# Interface chemistry of a minibinder against an HNH endonuclease

The target, an HNH endonuclease from Bacillaceae or possibly one domain of it, has the sequence: MNFTKEQLSTKPLYSRDPEKWQKKGGKIEISEDGIWTYIDWEIPPNRVSYPGGFPDFKSAGLVRQQVPIGEFKKYDVDFAKADELAPNGPKLDENTWHHHQDLTTMQEINKEMHRRFRHMGGMSLARKLKD

The starting design is a 69-residue minibinder: MSAEEKAWEILREEFGFSEEHREDFEEFVEEYKHLGFNFDNPEDREEFIEDAIEFAKVILLLEAEEALQ

Predicted starting complex, target first:
Amino acid sequence: MNFTKEQLSTKPLYSRDPEKWQKKGGKIEISEDGIWTYIDWEIPPNRVSYPGGFPDFKSAGLVRQQVPIGEFKKYDVDFAKADELAPNGPKLDENTWHHHQDLTTMQEINKEMHRRFRHMGGMSLARKLKD
Amino acid sequence: MSAEEKAWEILREEFGFSEEHREDFEEFVEEYKHLGFNFDNPEDREEFIEDAIEFAKVILLLEAEEALQ
Repeated sequence: MNFTKEQLSTKPLYSRDPEKWQKKGGKIEISEDGIWTYIDWEIPPNRVSYPGGFPDFKSAGLVRQQVPIGEFKKYDVDFAKADELAPNGPKLDENTWHHHQDLTTMQEINKEMHRRFRHMGGMSLARKLKD
Repeated sequence: MSAEEKAWEILREEFGFSEEHREDFEEFVEEYKHLGFNFDNPEDREEFIEDAIEFAKVILLLEAEEALQ
């Protein structure tokens, strides 16, 4: 499906390429206020919206648990801290920790889902927007 | 050459990245390492390179916007 220039002006930075997403069988919905939702090919489909330009994995039902760990540091430190403080214990082997754009919360998400709905460069973007 | 080295070479040569961007690039690579990619898989390698290029475009866009303010 073709997108207008106006629709493309609200595409989240670093979100998946809409044409490649559609070629894989995914769908995209754009709200009246310009919020993009990526809908995958599963049955039932996963639906991840990008309010403010960042993926809302929690509203998508993809977060097993989340935990504030304080100011983010290095990935290995952050992952260890999240495993230590997580209310439901360390992350499962099939999952990973997602650094939330608030720069303090880690969300446990399935590795394949985090990769499928990836927002690579999101931490660099979040830091620049906070400045 | 590794995928990481190839990506960095592209960012330097095609997008004018310098050592001042090294830390941002290394953070991008760290995010990517936790996604379970197999760089011996050509499709995974291609996706990484494409993502690195998009990362560079957005960084330069944000820097240009900051300079105009």

The binder meets the target with its second and third helices. Helix 2 lies against target Y75, F79, H114 and M120 and forms salt bridges with target R127 and K128. Helix 3 presents acidic side chains to target R115 and R118, and hydrophobic ones to target L13, Y14 and L125.

None of these binders has been made or assayed, and all structures and binding effects are predictions. Each round mutates the best design so far, called the template. Target residues are marked as such, and all others belong to the binder.

## Helix 2 and its neighbours

Round 1 introduces E27R, and the variant is predicted to bind about as tightly as the template, which stays unchanged. A salt bridge from helix 2 to target R127 gives way to two positive charges in close proximity. Tolerance of this reversal suggests that the bridge contributes little.

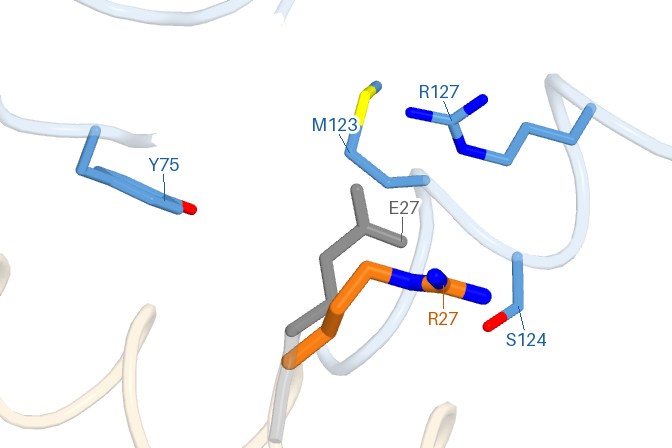
E27R near target Y75 and R127, with the old side chain gray, the new one orange and target residues blue. Here and below, any dashes link polar atoms that lie close in one sampled model; only those that persist from model to model count as bonds in the text.

In round 2, L35N appears to help predicted binding greatly, and the variant becomes the template. The helix 2 leucine rests against target H114, R115, R118 and M120. Asparagine keeps the first two contacts and adds a hydrogen bond to target H114. Further hydrogen bonds link E31 to target H114, and Y32 and the D51 backbone to target Y14, although E47 and E50 each lose a salt bridge. A short amide probably suits these polar surroundings better than a hydrocarbon.

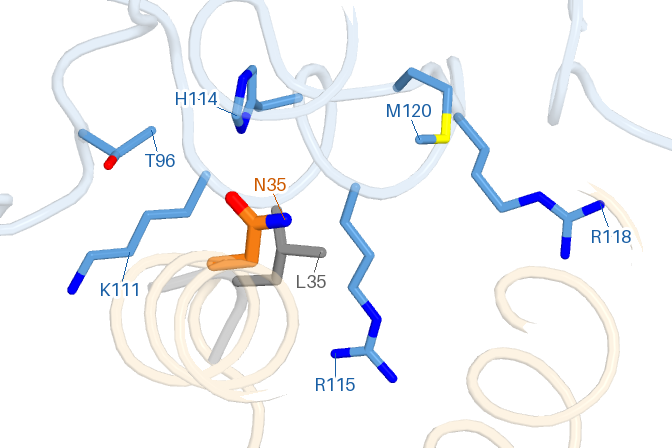
L35N among target H114, R115, R118 and M120.

Carrying Y32L, D51Y, F55Y and L61N in round 3, the binder is predicted to bind worse than the template. L32 cannot make the tyrosine's hydrogen bond to target Y14, and Y51 lies against target Y14 and R118 without the aspartate's polar bonds. Y55 loses target M120, and N61 gives up a marginal contact. The binder shifts, breaking the hydrogen bonds from E31 to target Y75 and H114, but no single mutation can be blamed.

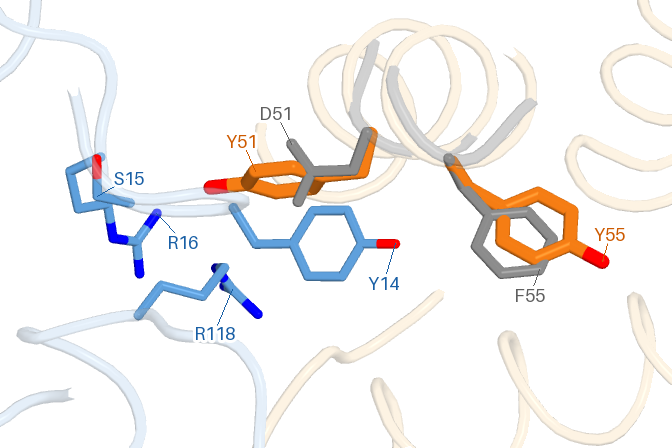
D51Y and F55Y near target Y14 and R118, with the old binder laid onto the new pose.

For E14Q, N35L, D51E and V58A in round 4, the model expects binding to fall. Restoring leucine removes the hydrogen bond to target H114, a likely cause given round 2. However, E51 also loses the backbone bond to target Y14 while keeping its salt bridge, and A58 no longer reaches target L13 or M120. Binder position 14, on helix 1, stays outside the interface.

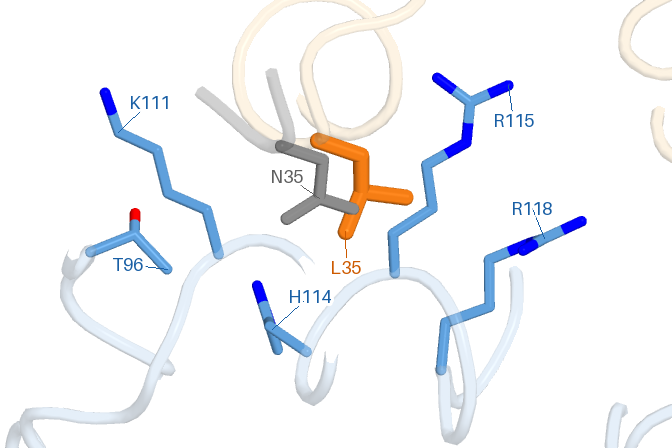
N35L beside target H114 and R115.

## The face of helix 3

The E54M variant of round 5 is predicted to bind less tightly than the template. Both side chains lie against target Y14, so the local contacts offer little explanation. Removing an acid from a face that meets several arginines may matter, as may the loss of the hydrogen bond from E31 to target H114.

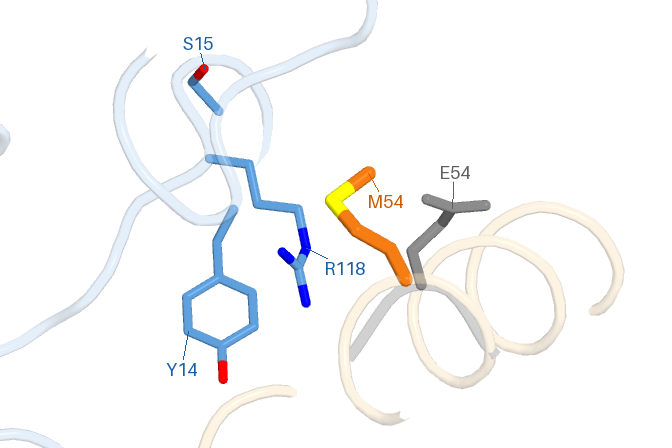
E54M with target Y14, S15 and R118.

Round 6 combines D24M, F55L, I59M and L62M, which seem to hurt modelled binding severely. M24 forfeits a salt bridge to target K128, and L55 only grazes the surface where phenylalanine sits against target Y14 and M120. Position 59 remains marginal, while M62 gains contact with target K128. The lost charge and lost aromatic ring are both plausible causes, and Y32 also loses its hydrogen bond.

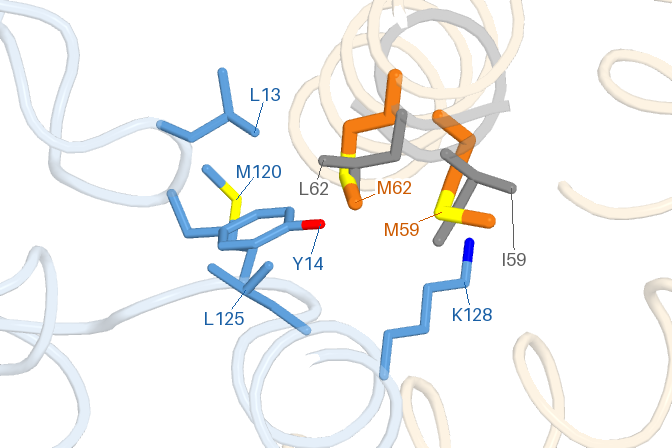
L62M and I59M near target L13, Y14, M120 and K128.

With D51G in round 7, the binder is predicted to bind better, and it becomes the template. Glycine gives up the salt bridge to target R118 but preserves the backbone hydrogen bond to target Y14. No new contact explains the gain. One possibility is that the main chain does the useful work here and a side chain gets in its way.

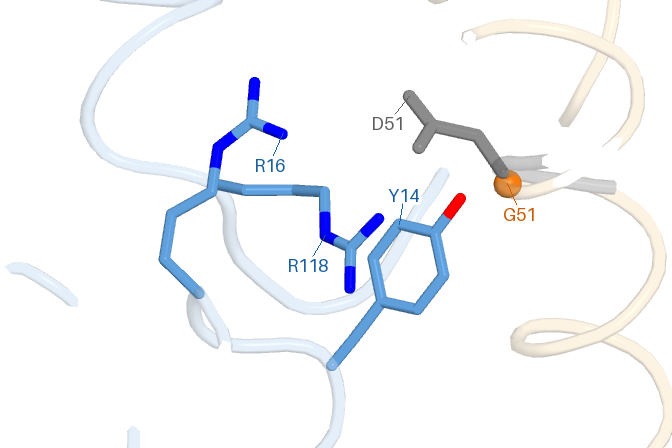
D51G with target Y14, R16 and R118.

For D44S in round 8, binding is expected to fall sharply. Serine makes no lasting contact in place of the salt bridge to target R115, and E47 loses its bridge to the same arginine. The two acids, about a helical turn apart, appear to hold that residue jointly.

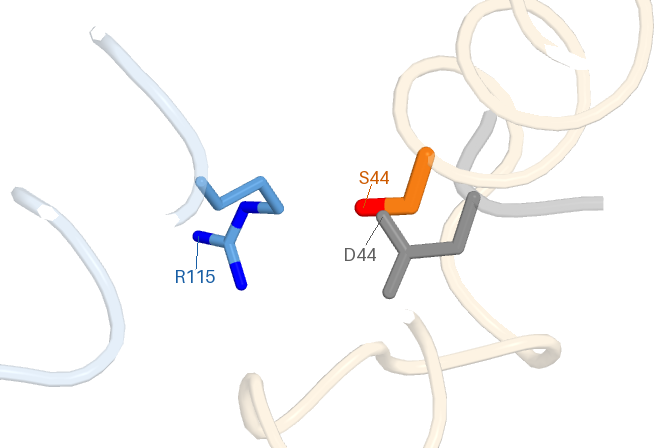
D44S opposite target R115.

## Around target Y75 and the arginines

Round 9 brings E27N, E30Q, V58A and E66K, a variant predicted to bind more tightly and kept as the template. N27 leaves target M123 and R127 for target Y75. Q30 stays against that ring while removing a negative charge near target D76. A58 retains target L13 but releases target Y14, and K66 gives a previously unengaged position a hydrogen bond to the backbone of target K128. Reduced repulsion and the new bond could both help, but their effects cannot be separated.

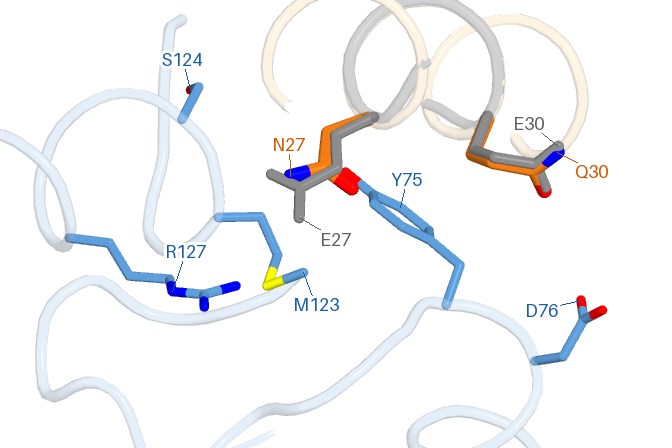
E27N and E30Q near target Y75, D76 and R127.

In round 10, N27W looks very damaging to predicted binding. Where asparagine touches only target Y75, tryptophan also reaches target K73, K74, H99, M123 and R127. Meanwhile E31 loses its hydrogen bonds to target Y75 and H114, and Y32 its bond to target Y14. The large ring apparently gains its contacts at the expense of more valuable polar ones.

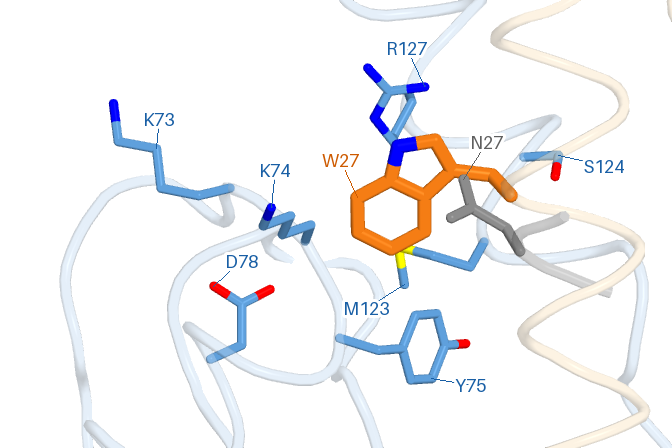
N27W among target K73, K74, Y75, M123 and R127.

Carrying E54M again in round 11, the binder is predicted to bind far worse than the template. In this background E54 forms a salt bridge with target R118 as well as touching target Y14, and methionine keeps only the latter contact. That may explain why the penalty exceeds the one in round 5.

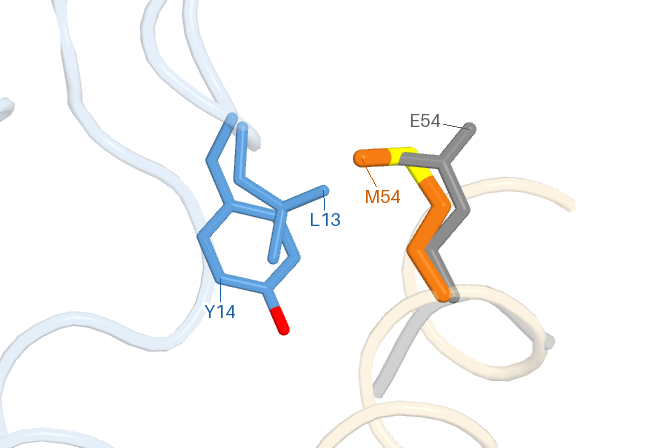
E54M near target L13 and Y14, with the old binder laid onto the new pose.

For E47W in round 12, the model expects a steep drop in binding. The helix 3 glutamate bridges target R16 and R115, a role that a bulky neutral ring cannot fill. The variant cannot be placed reliably on the target, so its contacts are unknown.

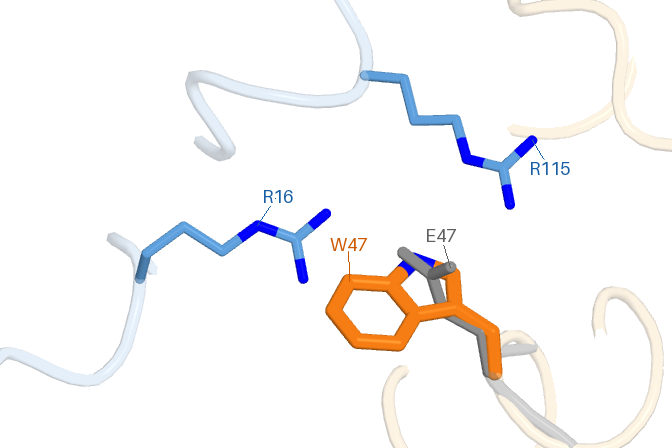
E47W near target R16 and R115, with the variant laid onto the earlier design's pose.

The E23F variant of round 13 has about the same predicted affinity as the template and is not retained. On helix 2, phenylalanine leans against target R127 where glutamate forms a salt bridge. The two interactions may be comparable, or both minor.

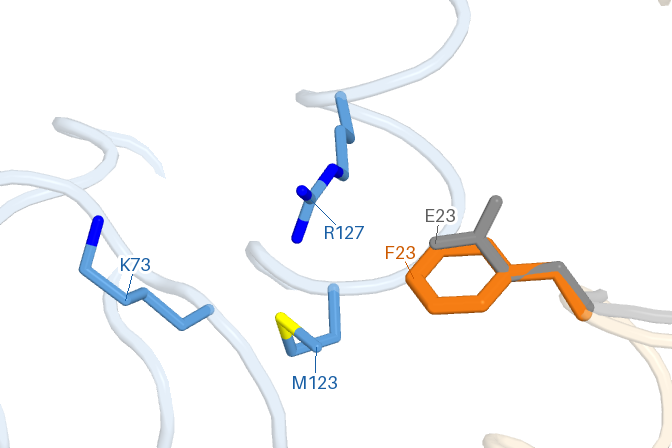
E23F with target K73, M123 and R127.

## From target H114 to target K128

In round 14, N35Q appears to weaken predicted binding greatly. Glutamine is only one methylene longer, yet it leaves target H114 and R115 and hydrogen-bonds to target H119. The binder moves, and N27 and E31 lose target Y75. Reach therefore seems to matter here as well as polarity.

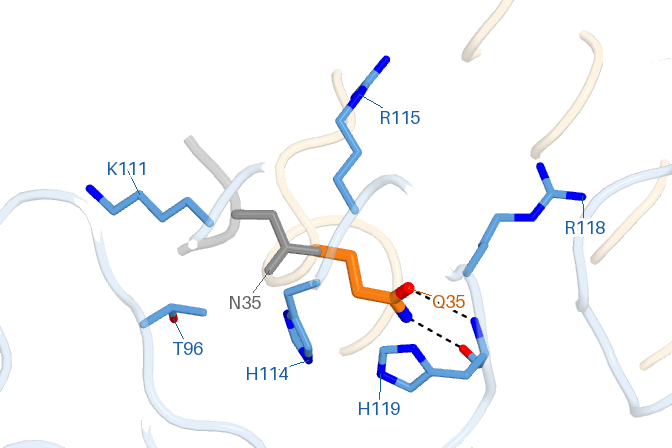
N35Q near target H114, R115 and H119.

With N27Y in round 15, the binder is predicted to bind worse than the template. Tyrosine keeps target Y75 and adds target M123, S124 and R127, while L62 loses target K128. As with tryptophan, a ring here may disturb the fit elsewhere.

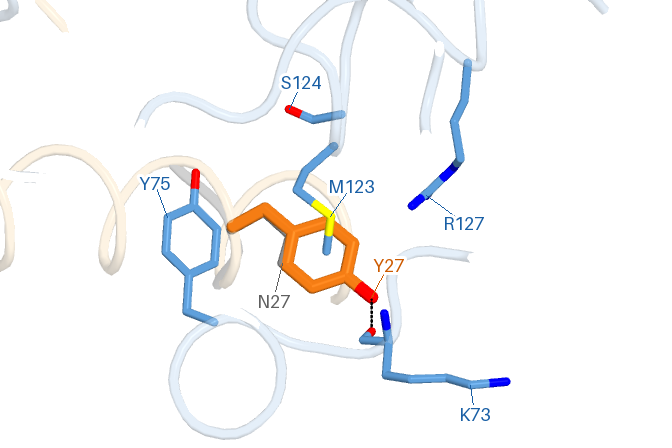
N27Y among target Y75, M123, S124 and R127.

For H34I in round 16, binding is expected to decline. Isoleucine preserves this helix 2 position's contacts with target Y75 and F79 and its backbone hydrogen bond to target T96. The cost may be indirect, since E31 loses its bond to target H114, although the N27 backbone gains one to target Y75.

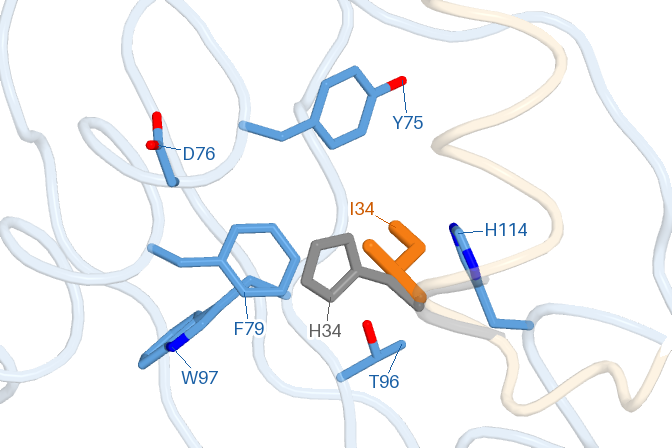
H34I with target Y75, F79, T96 and H114.

The D24E variant of round 17 is predicted to bind about as tightly as the template, which is kept. Both acids reach from helix 2 to form a salt bridge with target K128, and the longer one also lies against it. A flexible lysine can presumably accommodate either length.

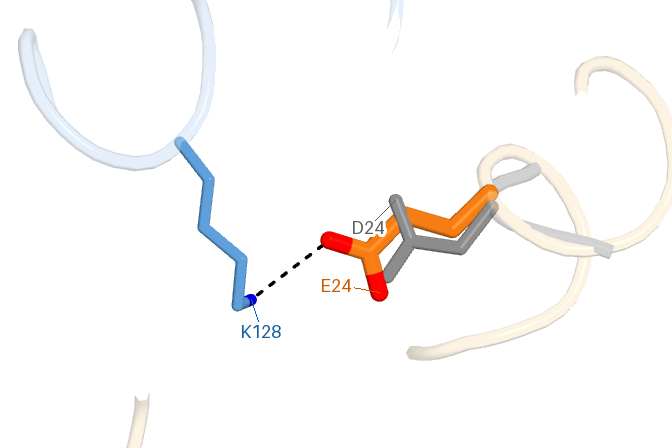
D24E opposite target K128.

Round 18 combines N35F, G51E, L61G and K66L, which seem to impair computed binding heavily. F35 touches target R115 but loses the hydrogen bond to target H114. E51 pairs with target R16 as E47 loses that partner, L66 trades its hydrogen bond for nonpolar contact with target K128 and L129, and position 61 remains peripheral. Earlier rounds cast suspicion on positions 35 and 51, though neither is isolated here.

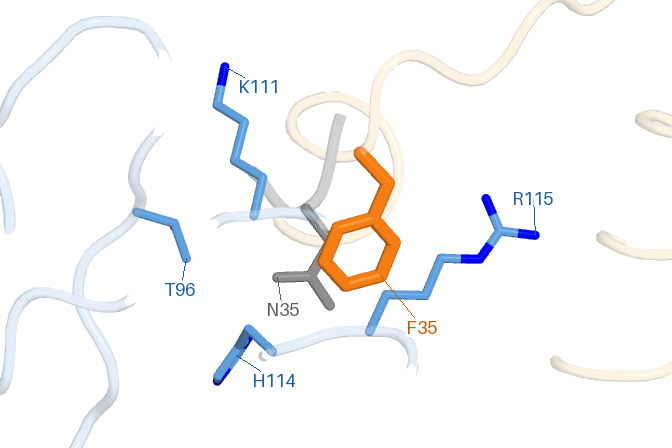
N35F beside target H114 and R115.

Carrying Q30P in round 19, the binder is predicted to bind far worse than the template. Proline touches target Y75 as glutamine does, but N27 loses its contact with that ring. Lacking a backbone amide hydrogen, proline probably distorts helix 2.

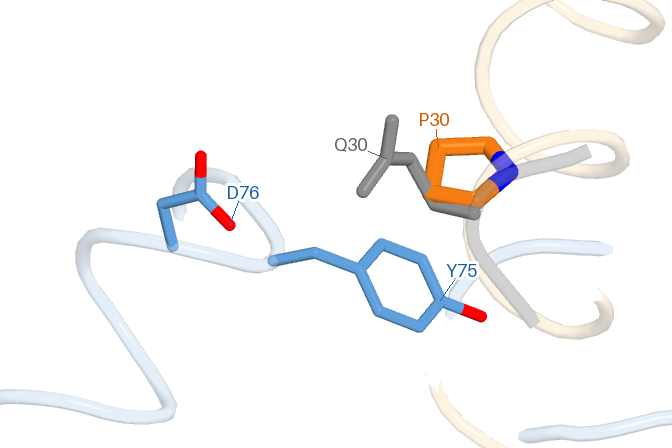
Q30P with target Y75 and D76.

## The interface as a whole

The best design is that of round 9, carrying E27N, E30Q, L35N, D51G, V58A and E66K. It is predicted to bind far better than the starting design, and its interface is modelled with confidence.

Its sequence is: MSAEEKAWEILREEFGFSEEHREDFENFVQEYKHNGFNFDNPEDREEFIEGAIEFAKAILLLEAEKALQ

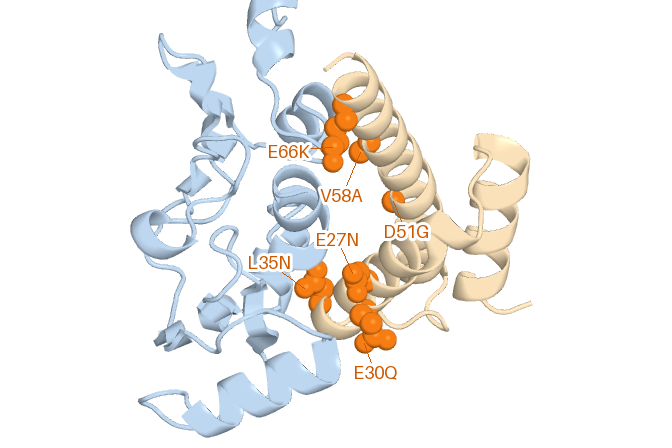
The final complex, with the target pale blue, the binder pale orange and side chains that differ from the start as orange spheres.

On helix 2, the predictions favor a precisely spaced set of hydrogen bonds: asparagine at 35 facing target H114, E31 linking target Y75 and H114, and Y32 reaching target Y14. Histidine is preferred to isoleucine at 34. Neutral amides at 27 and 30 fit beside target Y75, although they are supported only as a group with A58 and K66.

On helix 3, the predictions favor acids at 44, 47 and 54 to meet target R16, R115 and R118, with glycine at 51, where a backbone bond appears sufficient. F55, A58, I59 and L62 supply nonpolar contact with target L13, Y14, M120 and L125.

Position 23 tolerates an aromatic ring, and position 24 either acid. The changes to avoid are neutralizing the three acids on helix 3, placing a longer or hydrophobic side chain at 35, adding a large ring at 27 and putting proline at 30. In these models, extra contact area does not make up for disturbing the central polar interactions.